# Tuning a minibinder against a TerB family protein

The target is a TerB family tellurite resistance protein from an unclassified Butyrivibrio, and the sequence used here may be just one domain of it.

Target sequence: MFLHLLKENEKEAFIDLARLAAACNGSVSEEEEITIEQYCAEMGIPLPMSHAHTLEGVLACFQDSDIRSRKIVVFEIIGLIFADGDFDEKESQFIEMIANALGISIHQVQEMLELTGRYLHVLNDILCVIEDDQFE

The starting binder, 84 residues long: GPGQSPEEWFLSIRREANEETYEERKRRGEEFSAEVLIRFMIRFLAKFEAEVGEFSPEEQERLIRLFILVMQPLLLTLITAALL

A model of the two together, with the target as the first chain:
Amino acid sequence: MFLHLLKENEKEAFIDLARLAAACNGSVSEEEEITIEQYCAEMGIPLPMSHAHTLEGVLACFQDSDIRSRKIVVFEIIGLIFADGDFDEKESQFIEMIANALGISIHQVQEMLELTGRYLHVLNDILCVIEDDQFE
Amino acid sequence: GPGQSPEEWFLSIRREANEETYEERKRRGEEFSAEVLIRFMIRFLAKFEAEVGEFSPEEQERLIRLFILVMQPLLLTLITAALL
């Protein structure tokens, strides 16, 4: 939703971060791969080549980012993790690690998690209201 | 293409539309914007409409659902660009 506001170096770094988040539990699902390429379309960049990256190296790309960009990154990673429908301890630790490196407090992360959950619930409710044969 | 599932075809045309839009933007020296995103969406729609009719009715239904799922976040992106 807000990925277009990232700077060019932040955009590719976000894709690298999204790949690390998706691989958190061992492998990237087909649904996560589709979502990652969708992020590229939203940011107007081609899909970057996948390279071995450390989390620290990727997060260094955000060292000069403003708070708006840092919040966008955390929100979008939370949304990616929620998409697989399972939110385990490894994924929670990954989000906390990213947030800490980006200067976002644990309290703020809890608010972002709650907001993301409410947004996805409202979206599902809207789709149910609109419901037609295409969603059954 | 040969050996592609309908879903693989769908993702390939999204990728093609995105790459073509990116190359055009770079050639013109443009920064990414809502207008550039709209050009991507129009190009993707054109590629989708050109070939979707070649699939079975069941496959077309699945592809239309995928198209809506992909396009909805992009429309939200345009709305947020208008709010900011």

The site centers on the target's helical stretch from E30 to M43 and the loop after it, G44 to L47. It also takes in the target's N-terminus and a later helix carrying L123 and L127. The binder meets it mainly with helices 1 and 3. Below, target residues are always identified as such, and all others are the binder's.

Every structure and binding outcome here is a computational estimate, and none has been measured. Each round modifies the running best and is compared with it.

## Round 1: R65→V, A81→G, L84→A

Taken together, these changes appear to disfavor predicted binding. In helix 3, R65 loses its contact with target F135, and A81 its faint touch on target H4. The terminal L84 lies against target F2 and L5, whereas alanine only grazes the latter. All three side chains shrink, so lost packing is a plausible cause. The starting design stays.

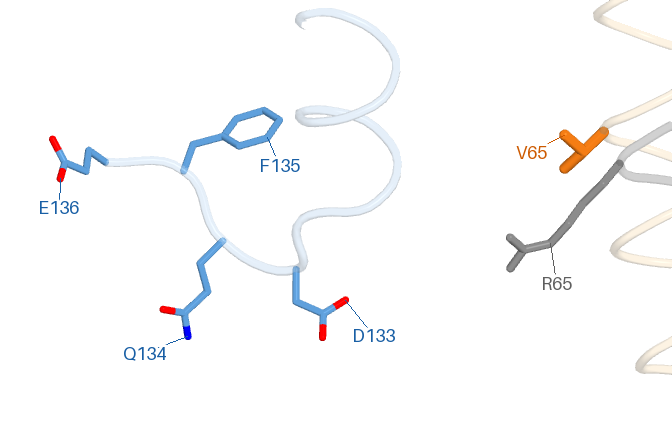
R65→V near target F135, with the old side chain in gray, the new one in orange and target residues in blue. Only one of the repeated predictions is pictured each time, with dashes for its possible hydrogen bonds; the text goes by what most predictions agree on, which may be fewer bonds.

## Round 2: Y22→V, P73→A

If these changes are made, the binder is expected to bind worse. Valine in helix 1 still meets target I45 and P46, and alanine in helix 3 brushes target Q38 and E42 as proline does. Elsewhere, L74 loses target E42 and E7 comes near the like-charged target E30, which hints at a shifted fit. Neither change is kept.

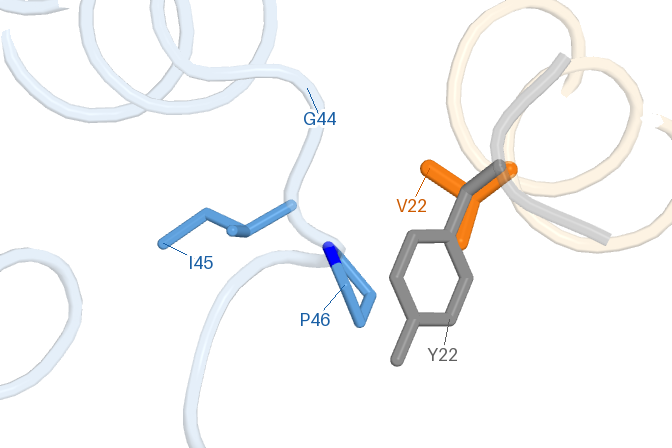
Y22→V beside target G44, I45 and P46.

## Round 3: N18→S, Q72→K

This pair is predicted to weaken binding greatly. In helix 1, N18 rests on target A41 and hydrogen-bonds to the backbone of target I45, while Q72 in helix 3 sits against target L123. The variant cannot be placed reliably, so its contacts are unknown. Serine may be too short for the bond, or lysine may dislike a hydrophobic neighbor. Both are discarded.

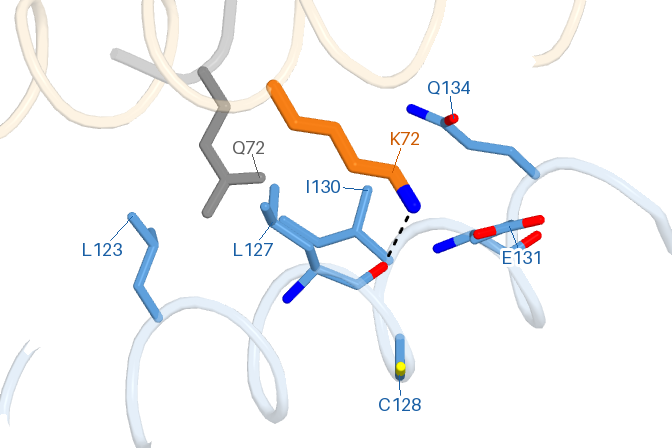
Q72→K near target L123, L127 and E131.

## Round 4: R14→I, L74→F

As a pair, these appear to favor binding in the model. R14 in helix 1 hydrogen-bonds to target Q38 and the backbone of target I34; isoleucine gives that up and just leans on target E37. In helix 3, L74 reaches only target E42, but phenylalanine spans target Q38, A41 and E42. Broader packing may outweigh the lost bonds, though neither change is tested alone. This becomes the running best.

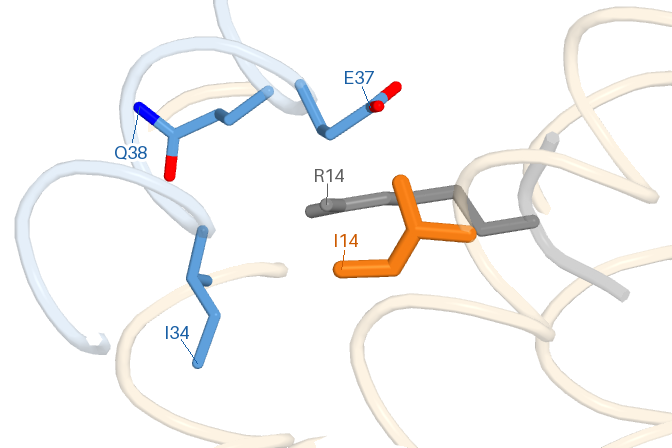
R14→I beside target I34, E37 and Q38.

## Round 5: Y22→M, T80→R

With these changes, the binder is expected to bind far worse. Methionine keeps target I45 and P46 and adds target G44. Arginine in helix 3 retains threonine's contact with target F2 and its hydrogen bond to the backbone of target M1. Nearby, T77 loses a hydrogen bond to target E42, but the contacts hardly explain so large a drop. The running best stands.

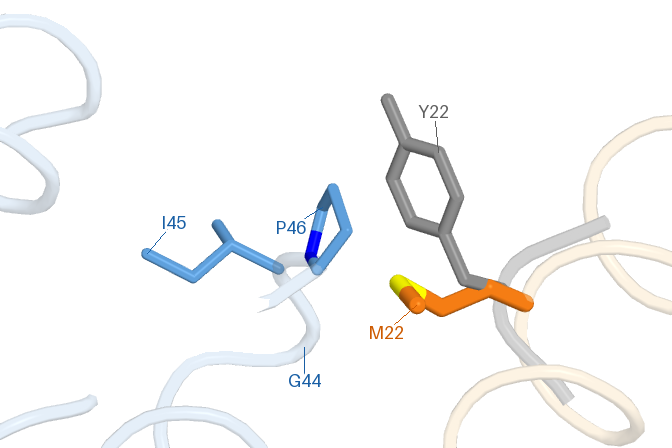
Y22→M beside target G44, I45 and P46.

## Round 6: E7→D, E8→D, R15→E

These helix 1 changes weaken predicted binding. Both aspartates remain close to target E30, preserving the like-charge pairing. R15 forms a salt bridge with target E37, and glutamate turns that attraction into repulsion. The reversal is the likeliest culprit, though aspartate is also a poorer helix former. The set is dropped.

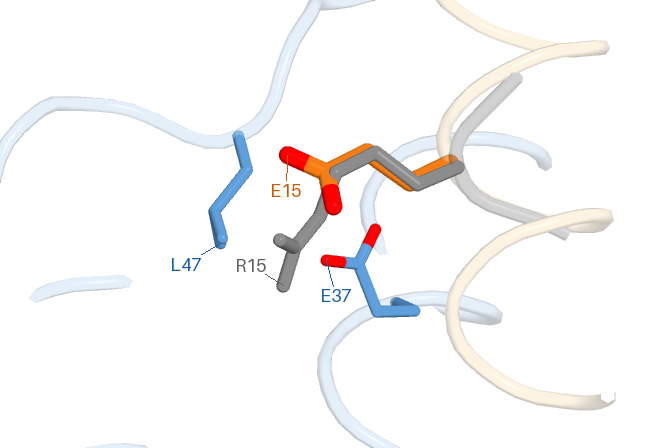
R15→E near target E37 and L47.

## Round 7: E8→M, R25→K

Taken together, these appear binding-neutral in the prediction. Methionine packs against target E30, removing a like-charge pairing. Lysine, also in helix 1, loses arginine's hydrogen bond to the backbone of target G44 and only skims that residue. A gain and a loss may cancel, or both may be minor. Neither is carried forward.

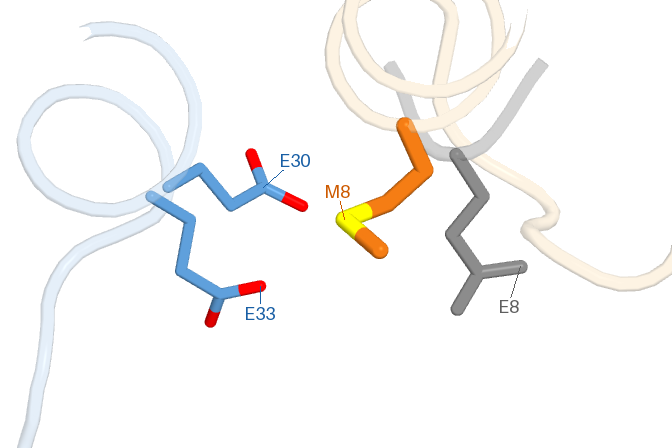
E8→M near target E30 and E33.

## Round 8: L37→I, Q72→G, F74→Y

If all three are made, modelled binding is far worse. Position 37 in helix 2 merely trades a light touch on target A41 for one on target E42. Tyrosine keeps the packing of F74 and adds a hydrogen bond to the backbone of target Q38. Glycine loses target L123 and may loosen helix 3. Both replacements of Q72 come with large drops, which casts suspicion there without proving it. The running best holds.

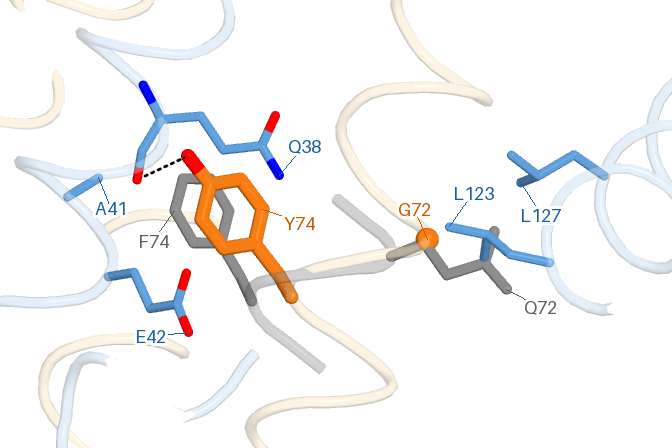
F74→Y and Q72→G with target Q38, A41, E42, L123 and L127.

## Round 9: S5→H

S5→H has essentially no effect on predicted binding. Serine, in the loop before helix 1, only grazes target E30, and histidine makes no lasting contact, so there seems little to lose. Serine stays.

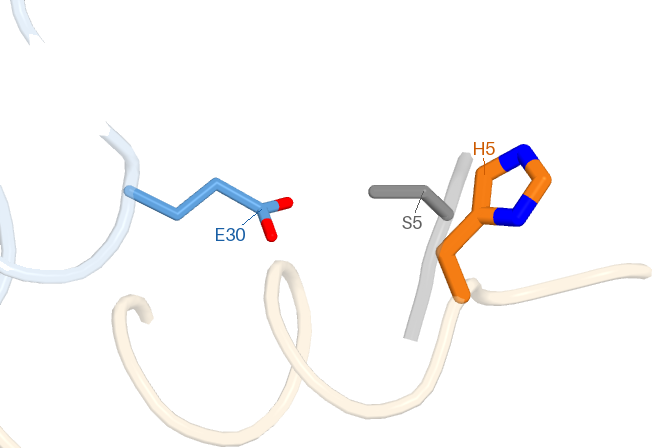
S5→H near target E30.

## Round 10: L11→A

Taken on its own, L11→A appears to favor predicted binding. Leucine in helix 1 contacts target E33, I34 and E37, while alanine keeps only target I34. However, S5 now hydrogen-bonds to target E30, and E7 reaches target I34. The smaller side chain probably lets this end of the helix settle closer. This is the new running best.

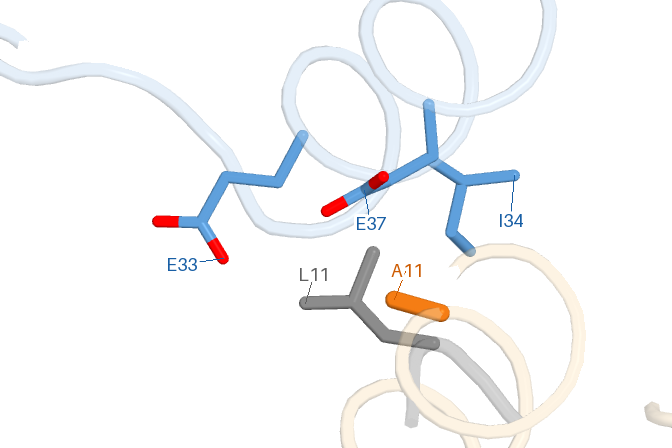
L11→A beside target E33, I34 and E37.

## Round 11: R15→Y, R25→E

Make these changes and the binder is expected to bind far worse. Tyrosine lies against target E37 and L47 but cannot form the salt bridge. Glutamate loses the hydrogen bond to the backbone of target G44. Removing both positive charges opposite an acidic surface plausibly explains the drop, and R15 also featured in round 6. Both arginines stay.

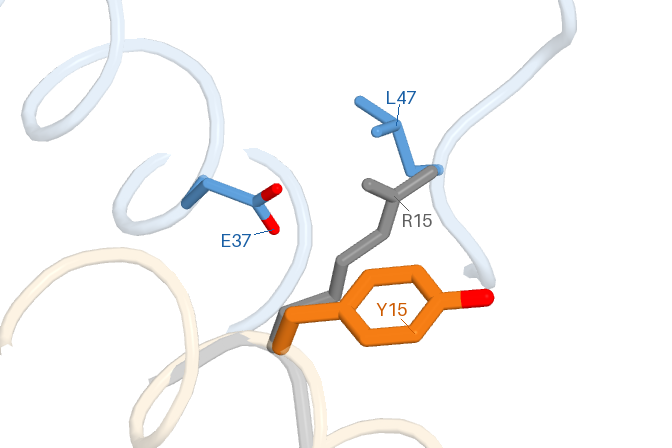
R15→Y beside target E37 and L47.

## Round 12: E8→K, I14→L, L76→F

This set leaves predicted binding about the same. Lysine packs on target E30 without a salt bridge, and leucine adds target Q38 to the contact with target E37. Phenylalanine in helix 3 keeps target M1 and swaps target Y119 for target F2. Meanwhile, E7 and A11 lose target I34, and T80 loses its bond to target M1, perhaps offsetting any gains. Nothing is kept.

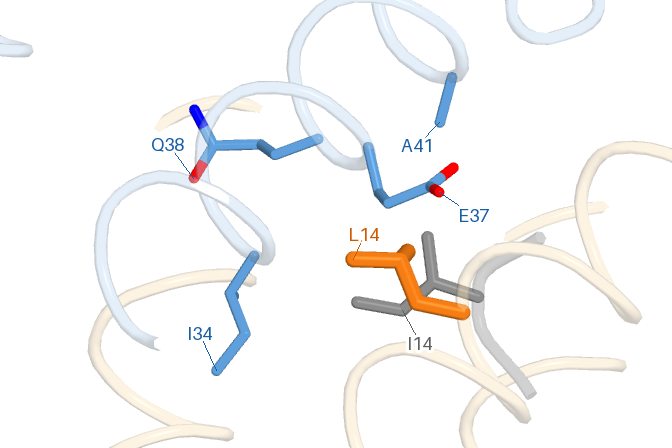
I14→L with target I34, E37, Q38 and A41.

## Round 13: E7→D, P73→Q, F74→W

Together, these appear neutral for computed binding. Aspartate sits near target E31 as well as E30, both like charges, and glutamine meets target Q38 as proline does. Tryptophan covers the same patch as F74 and hydrogen-bonds to the backbone of target Q38, while R62 gains a salt bridge with target E31. A larger ring seems tolerated, but the running best is unchanged.

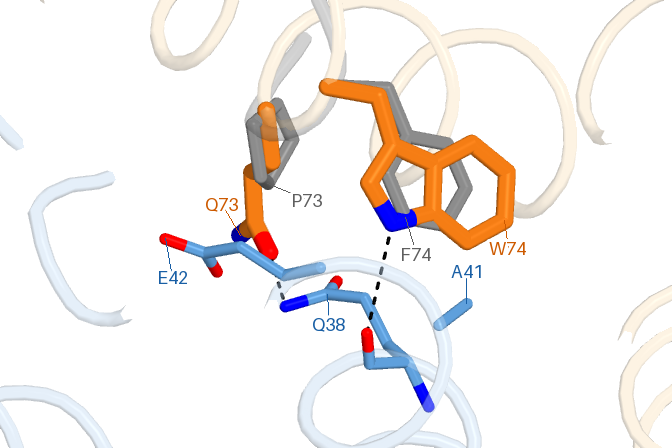
F74→W and P73→Q beside target Q38, A41 and E42.

## Round 14: E7→L, L75→I, A81→M

If these are made, the binder is expected to bind better. E7 crowds the like-charged target E30, whereas leucine packs against target E30, E31 and I34 with no charge to repel. Methionine turns alanine's faint touch on target H4 into proper packing. Position 75 in helix 3 has no stable target contact either way. Relieved repulsion and added packing could both contribute. All three enter the running best.

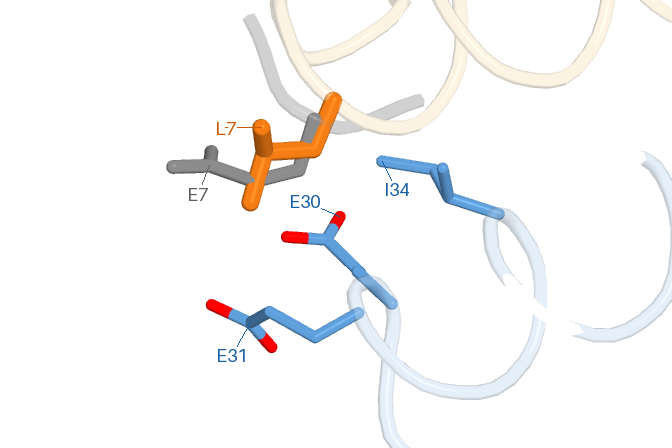
E7→L beside target E30, E31 and I34.

## Round 15: L69→K, P73→Q

These helix 3 changes have little effect on predicted binding. Lysine loses only a marginal contact with target L127, and glutamine again takes proline's place against target Q38. The interface scarcely changes, and neither is adopted.

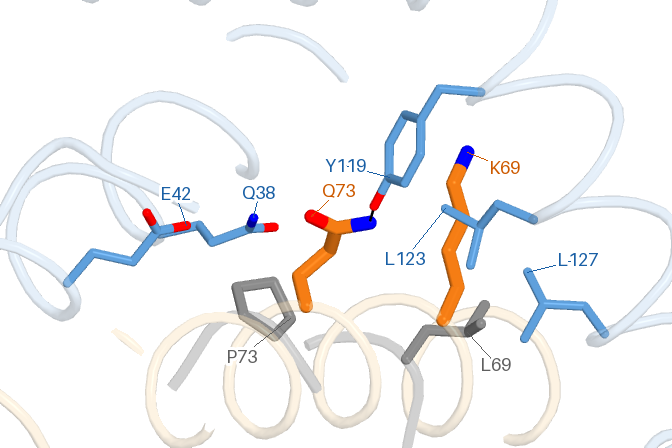
P73→Q and L69→K with target Q38, E42, Y119, L123 and L127.

## Round 16: G3→D, A82→I

As a pair, these appear binding-neutral in the model. Neither position 3, in the opening loop, nor position 82, in helix 3, holds a contact with the target before or after, which probably explains it. The running best stays.

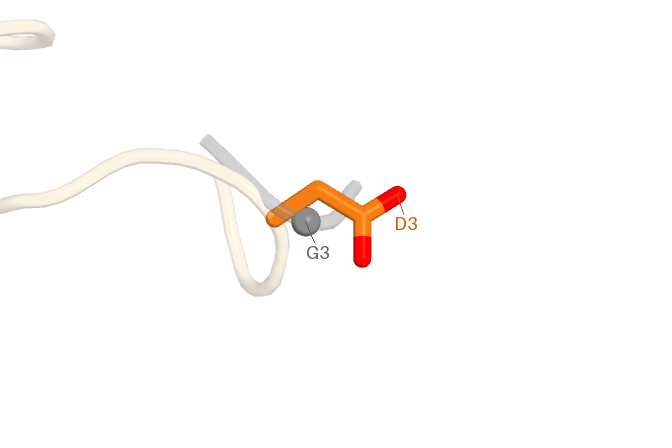
G3→D, with no target residue close enough to be drawn.

## The overall best design

The best design comes from round 14 and carries E7→L, L11→A, R14→I, L74→F, L75→I and A81→M. It is predicted to bind far better than the start, with a confidently modelled interface.

Final sequence: GPGQSPLEWFASIIREANEETYEERKRRGEEFSAEVLIRFMIRFLAKFEAEVGEFSPEEQERLIRLFILVMQPFILTLITMALL

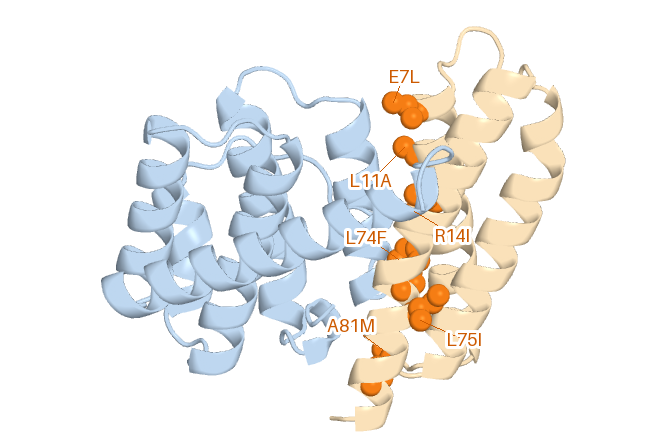
The final complex, with the target in pale blue, the binder in pale orange and side chains that differ from the start as orange spheres.

## What this target wants

Along helix 1, the predictions favor nonpolar packing around target I34 and E37: leucine at 7, F10, a small residue at 11, and isoleucine or leucine at 14. Only the alanine at 11 is shown to help by itself. They also favor keeping R15 paired with target E37, N18 and R25 bonded to the target's loop backbone, and Y22 against target P46.

Along helix 3, they favor phenylalanine at 74 across target Q38, A41 and E42, with tryptophan apparently tolerated. L76, T77, T80, M81 and L84 cover the target's N-terminus, and R65 pairs with target E131.

Designs fare worse in the predictions when they replace R15, Y22 or Q72, put glutamate at 25 or arginine at 80, or trim the C-terminal side chains, although each of those changes comes with others. Avoid adding acidic residues opposite the target's glutamates, and do not assume that extra contacts or hydrogen bonds will improve predicted binding.